A binder for this site on the Sua5/YciO/YrdC/YwlC family protein from the Parcubacteria group must deal with charged and oily surfaces side by side. Helices present arginines, lysines, an aspartate and a tyrosine, while nearby loops mix charged residues with phenylalanine and leucine.

The target sequence is: MLLEINTTNPEYPKIKQVVTKLKLGGVIVYPTDTIYGLGCDIFCAEAIDQIYKIKNKKATGFSFVCSDLKEIAKYAVVSDTAYRIMKRVLPGPYTFVFKATKLVPQRLIPEKKTVAIRIPDNTICLEIVKQLGHPIVSTSVNISSEPNYSDPMGIEKEFGNKVDLVINAGVLENEPSTVIDFTTDKPTLIRSGKGSIDFLDI

The starting binder is an antibody Fv: VH: QVQLQQWGAGLLKPSETLSLTCAVYGGSLRGVFLSWIRQPPGKGLEWIGEIVLNTNPDYNPSLKSRVTMSVDTSKNQFSLKVSSVTAADTAVYFCARKGISDAKSLVWGKGTTVTVSS VL: QSVLTQPPSASGTPGQRVSISCSGSSSSIGLHSVWWYQQLPGTAPKLLIFEDDERPSGVPDRFSGSKSGTSASLAISGLRSEDEADYYCAALDVDLYALVFGTGTKVTVL

Binder residues carry H: for the heavy chain or L: for the light chain, target residues have no prefix, and numbering runs sequentially along each chain. Structures and outcomes alike are computed rather than measured, with each effect reflecting how favorably a predicted interface is rated. Each round is compared with the parent sequence, the best design up to that point.

Round 1 tests L:S33N + L:D95Q. In CDR-L1, L:S33 makes a backbone hydrogen bond to D80, and in CDR-L3, L:D95 forms a salt bridge with K70. Predicted binding is essentially unchanged, and the parent sequence stays. The asparagine keeps the backbone bond, but the glutamine finds no lasting partner, and two CDR-L3 neighbors lose some packing. The salt bridge therefore seems to contribute little.

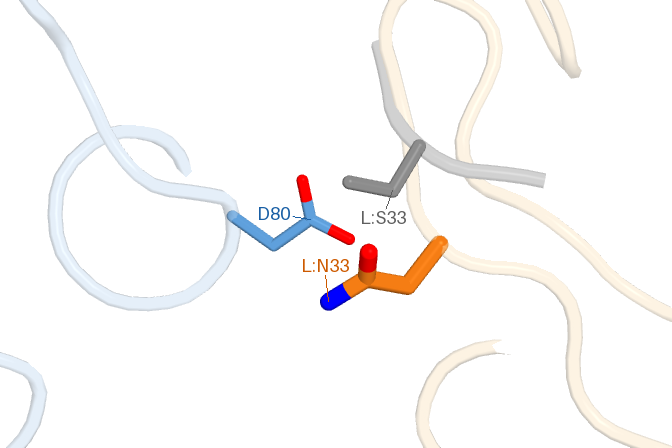
L:S33N beside D80, with the old side chain in gray, the new one in orange and the target in blue. Here and below, any dashes link polar atoms that lie close in one sampled model; the text follows the consensus of the predictions, so the two can differ.

Round 2 combines L:H32F + L:V94I. L:H32 hydrogen-bonds to D80 and rests against D80 and Y83, while L:V94 touches K70 and Y83. The variant is predicted to bind far better and becomes the parent sequence. Both new side chains keep those packing partners, although the histidine's hydrogen bond disappears. Elsewhere, H:N56 gains a hydrogen bond to the R88 backbone and L:L92 leaves Y83. Larger nonpolar groups probably cover the surface around Y83 more fully, but neither change can take the credit alone.

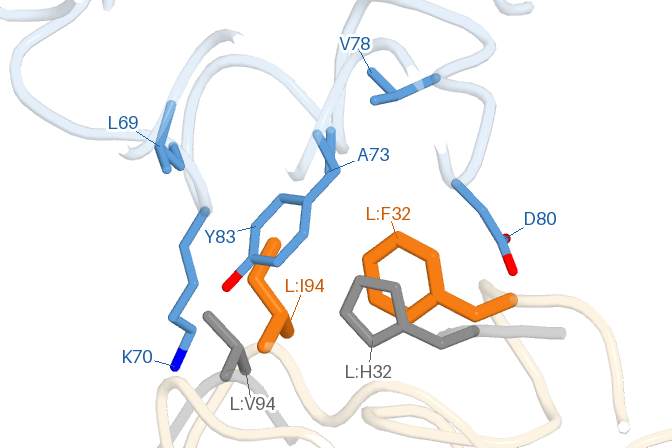
L:H32F + L:V94I among L69, K70, A73, V78, D80 and Y83.

In round 3, H:T55Q + L:F32Y alters a CDR-H2 threonine lying against R88 and F199, and the phenylalanine covering D80 and Y83. Predicted binding is sharply reduced, so the pair is dropped. The glutamine retains R88 but loses F199, and the H:N56 bond to R88 goes. The tyrosine keeps the ring's partners, while L:W35 gains a hydrogen bond to D80 and L:L92 returns to Y83. The cost may come from lost F199 packing or from fitting a hydroxyl into the interface.

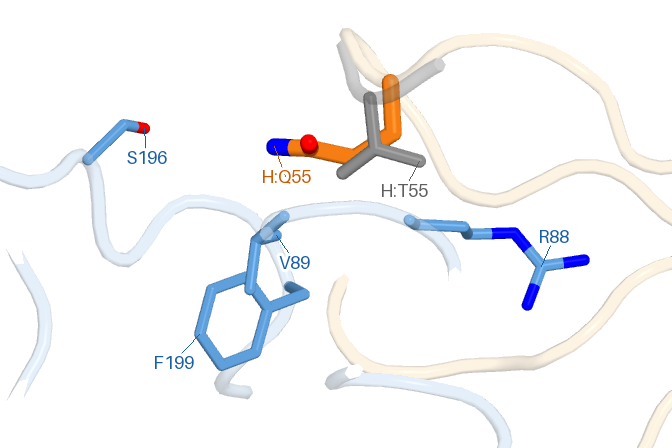
H:T55Q near R88, V89, S196 and F199.

Round 4 makes H:E50Y + H:I51T in CDR-H2. H:E50 forms salt bridges with both R84 and R88, whereas H:I51 only grazes R88. This variant is a far poorer predicted binder and is set aside. Its placement on the target is too uncertain for new contacts to be described. Removing the negative charge that serves both arginines is the likely problem, though the threonine could also unsettle the loop.

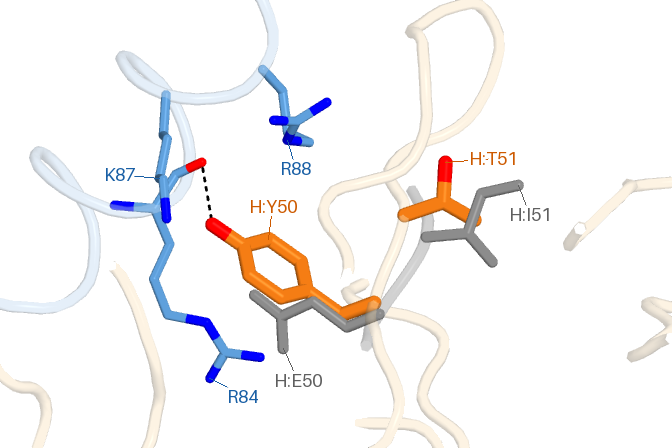
H:E50Y + H:I51T with R84, K87 and R88.

Round 5 moves charges with H:D58Y + H:K98D. H:D58 lies against K87 and pairs with its charge, while H:K98 in CDR-H3 sits near the similarly positive R84. The variant underperforms in silico and is not kept. The tyrosine still touches K87 but cannot form a salt bridge, and the new aspartate pairs with R84. Losing the K87 bridge may outweigh that gain, a reminder that an attractive new contact does not guarantee a better design.

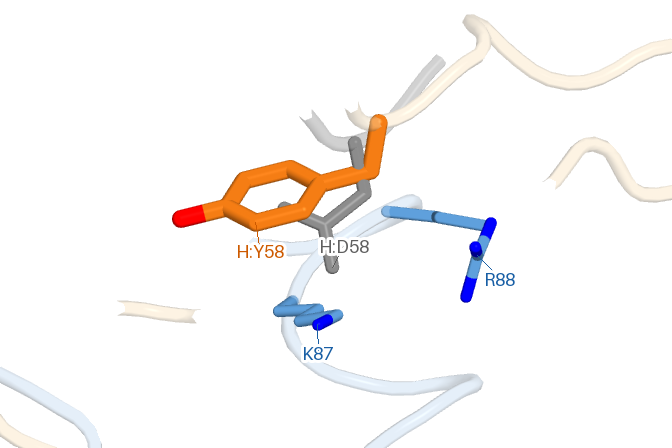
H:D58Y beside K87 and R88.

Round 6, H:E50W + H:D58W, replaces the glutamate paired with R84 and R88 and the aspartate paired with K87. The result is predicted to bind far worse, and the parent sequence stands. No reliable arrangement of the complex emerges. Bulky, neutral tryptophans presumably cannot stand in for carboxylates against this basic helix, which agrees with rounds 4 and 5.

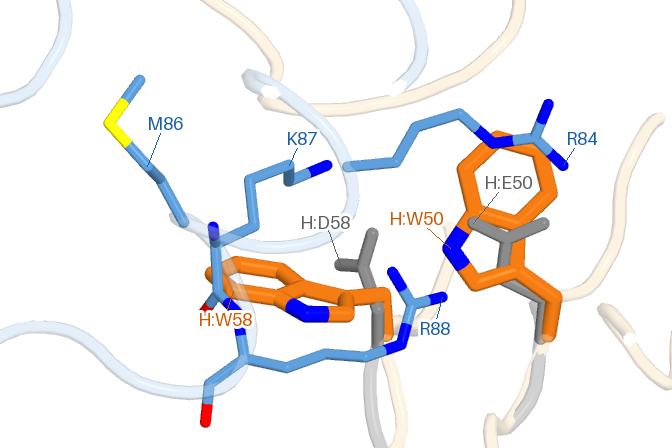
H:E50W + H:D58W laid onto the pose of the parent sequence, near R84, M86, K87 and R88.

Round 7 tries H:I100F + L:Y97F. H:I100 contacts I85 and F199 and makes a backbone hydrogen bond to T81, while L:Y97 leans on K87 and makes a backbone bond to it. Predicted binding is about the same, so neither change is retained. The heavy-chain phenylalanine adds packing against T81, P187 and L200, and CDR-H1 gains contacts with D198, F199 and D201. The light-chain phenylalanine holds K87 as before. The contacts do not explain why this broader footprint brings no benefit.

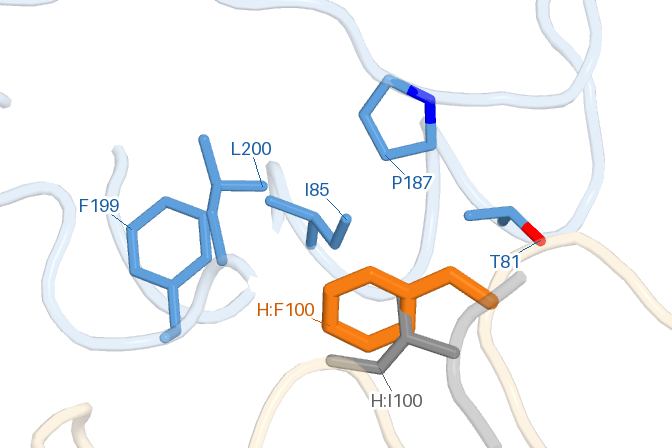
H:I100F among T81, I85, P187, F199 and L200.

Round 8 pairs L:L31V + L:F32Y. L:L31 has no consistent target partner, and L:F32 lies against D80 and Y83. The variant underperforms by a wide margin in silico and is discarded. The valine likewise finds no partner, and the tyrosine covers the same residues. As in round 3, L:L92 regains Y83 and H:N56 loses its bond to R88. Two large losses sharing L:F32Y cast suspicion on the hydroxyl, which may be costly to bury, although neither round isolates it.

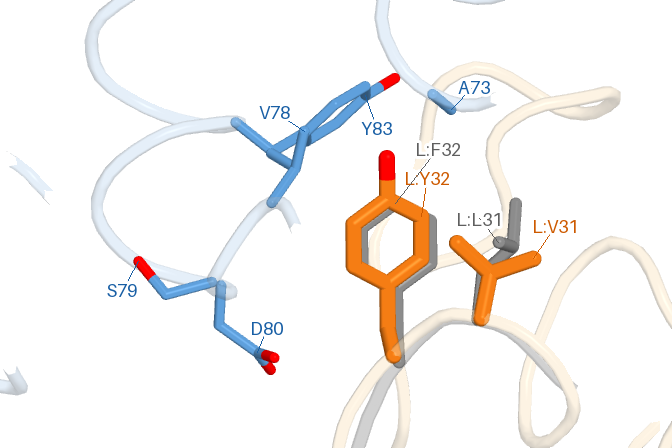
L:L31V + L:F32Y near A73, V78, S79, D80 and Y83.

Round 9 introduces L:S33T + L:Y97E. L:S33 now holds D80 through both backbone and side-chain hydrogen bonds, and L:Y97 has its packing and backbone bond with K87. Predicted binding is improved, and both changes enter the parent sequence. The threonine preserves the bonds and adds packing on D80, plausibly through its extra methyl group. The glutamate keeps only the backbone bond. Its charge may suit the basic surroundings, but no salt bridge appears.

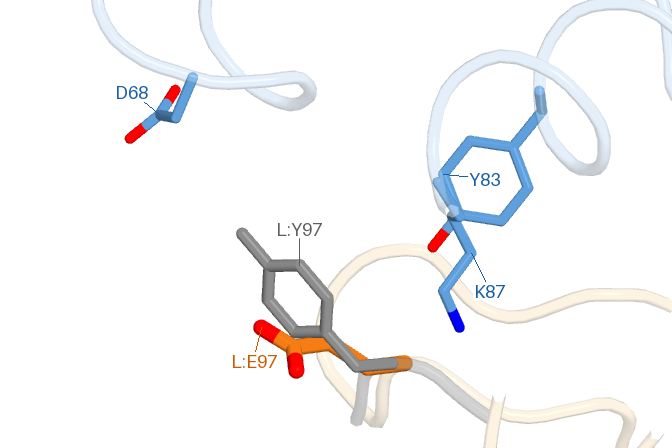
L:Y97E with D68, Y83 and K87.

Round 10 returns to CDR-H2 with H:V52L + H:N56P. H:V52 sits against R88 and F199, and H:N56 hydrogen-bonds to the R88 backbone. The variant outperforms the parent sequence in silico and replaces it. The leucine keeps both partners, while the proline merely brushes R88. H:N54 trades its hydrogen bond to D198 for packing, H:I100 shifts from F199 to L200, and L:I94 reaches L69. A fuller fit from leucine or a stiffer loop from proline could more than repay the lost hydrogen bonds.

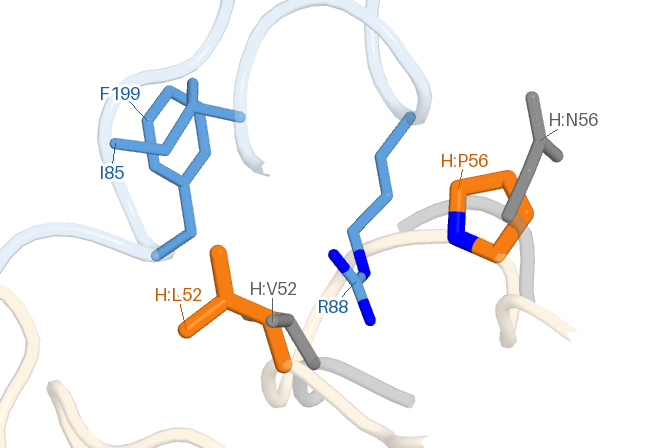
H:V52L + H:N56P beside I85, R88 and F199.

In round 11, H:S101N + L:I94N replaces a serine touching K186 and the isoleucine spanning L69, K70 and Y83. This is a poorer predicted binder and is not carried forward. H:N101 contacts P187 instead of K186. L:N94 keeps K70 and Y83 and adds a hydrogen bond to the latter, but loses L69. A polar amide may be a poor exchange for nonpolar packing here, though the heavy-chain change could contribute.

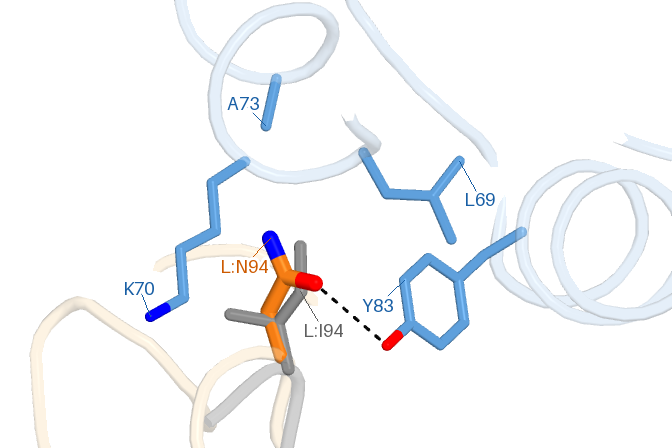
L:I94N among L69, K70, A73 and Y83.

Round 12 swaps isomers with H:I100L + L:L92I. H:I100 touches L200 and makes its backbone bond to T81, while L:L92 lies against D80 and R84. Predicted binding holds roughly level, and the parent sequence remains. The old contacts persist, with the leucine adding packing on T81 and I85 and the isoleucine adding Y83. Both positions appear to tolerate some variation in nonpolar shape.

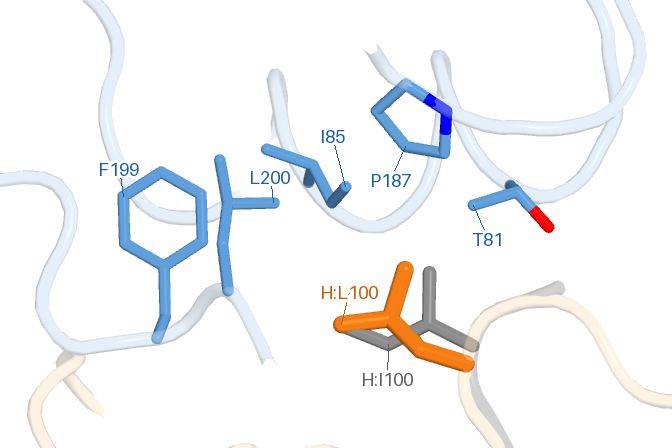
H:I100L with T81, I85, P187, F199 and L200.

Round 13 shortens two side chains through L:L31V + L:I94V. L:L31 only skims A73 and V78, whereas L:I94 rests on L69, K70 and Y83. Predicted binding is reduced, so the longer residues stay. L:V31 remains just as peripheral, and L:V94 keeps K70 and Y83 but no longer reaches L69. The same loss occurs in round 11, suggesting that isoleucine's reach matters, although an effect of L:L31V cannot be excluded.

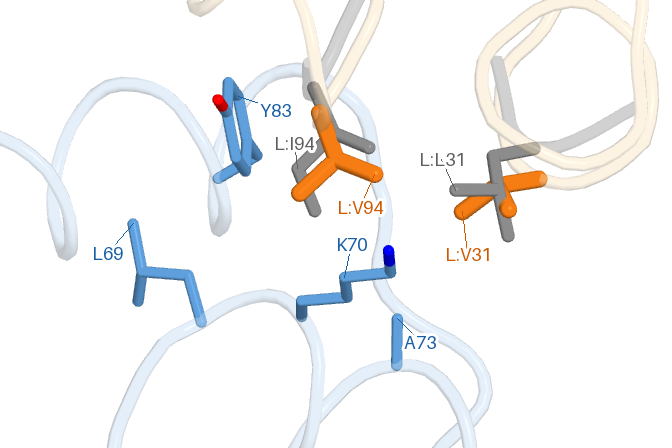
L:L31V + L:I94V near L69, K70, A73 and Y83.

Round 14 applies H:G31L + L:D95T. H:G31 in CDR-H1 has only glancing contact with F199 and D201, and L:D95 pairs with K70. The variant is predicted to bind about as well and is not adopted. The leucine settles against F199, L200 and D201, while the threonine gives up the salt bridge and scarcely meets K70. The effects could cancel, but round 1 suggests that both are small.

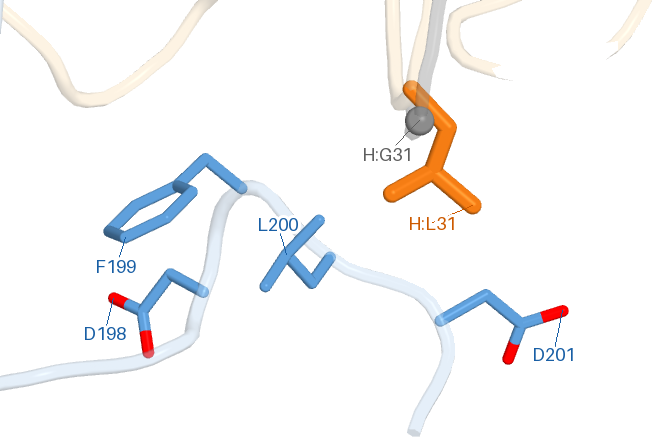
H:G31L beside D198, F199, L200 and D201.

The best design overall is the parent sequence from round 10, which carries H:V52L + H:N56P + L:H32F + L:S33T + L:V94I + L:Y97E. It is predicted to bind far better than the start, and its interface is modelled with confidence.

Its sequence is: VH: QVQLQQWGAGLLKPSETLSLTCAVYGGSLRGVFLSWIRQPPGKGLEWIGEILLNTPPDYNPSLKSRVTMSVDTSKNQFSLKVSSVTAADTAVYFCARKGISDAKSLVWGKGTTVTVSS VL: QSVLTQPPSASGTPGQRVSISCSGSSSSIGLFTVWWYQQLPGTAPKLLIFEDDERPSGVPDRFSGSKSGTSASLAISGLRSEDEADYYCAALDIDLEALVFGTGTKVTVL

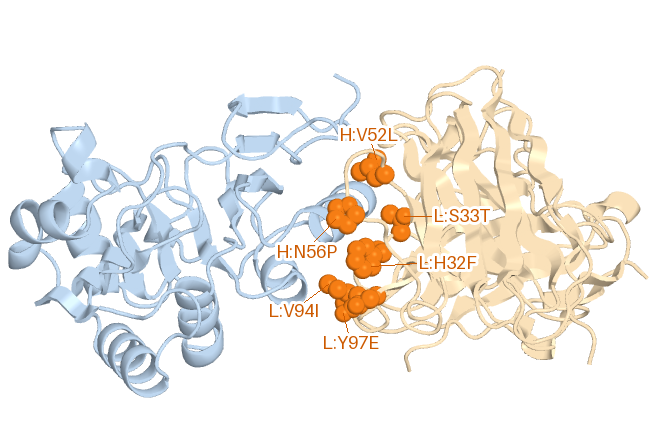
The whole final complex, with the target in pale blue, the binder in pale orange and side chains that differ from the start as orange spheres.

For this target, the predictions favor acidic residues facing the basic helix, with H:E50 pairing with R84 and R88 and H:D58 with K87. Around them they favor nonpolar packing: phenylalanine at L:32 over D80 and Y83, isoleucine at L:94 reaching L69, and leucine at H:52 against R88 and F199, accompanied by proline at H:56. Threonine at L:33, which both bonds to and packs against D80, is favored together with glutamate at L:97. Because all changes come in pairs, these individual preferences are inferences.

There appears to be freedom among nonpolar residues at H:100, and little need for a salt bridge from L:95. The predictions argue against aromatic replacements for the CDR-H2 acids, tyrosine at L:32, and a shorter or polar side chain at L:94.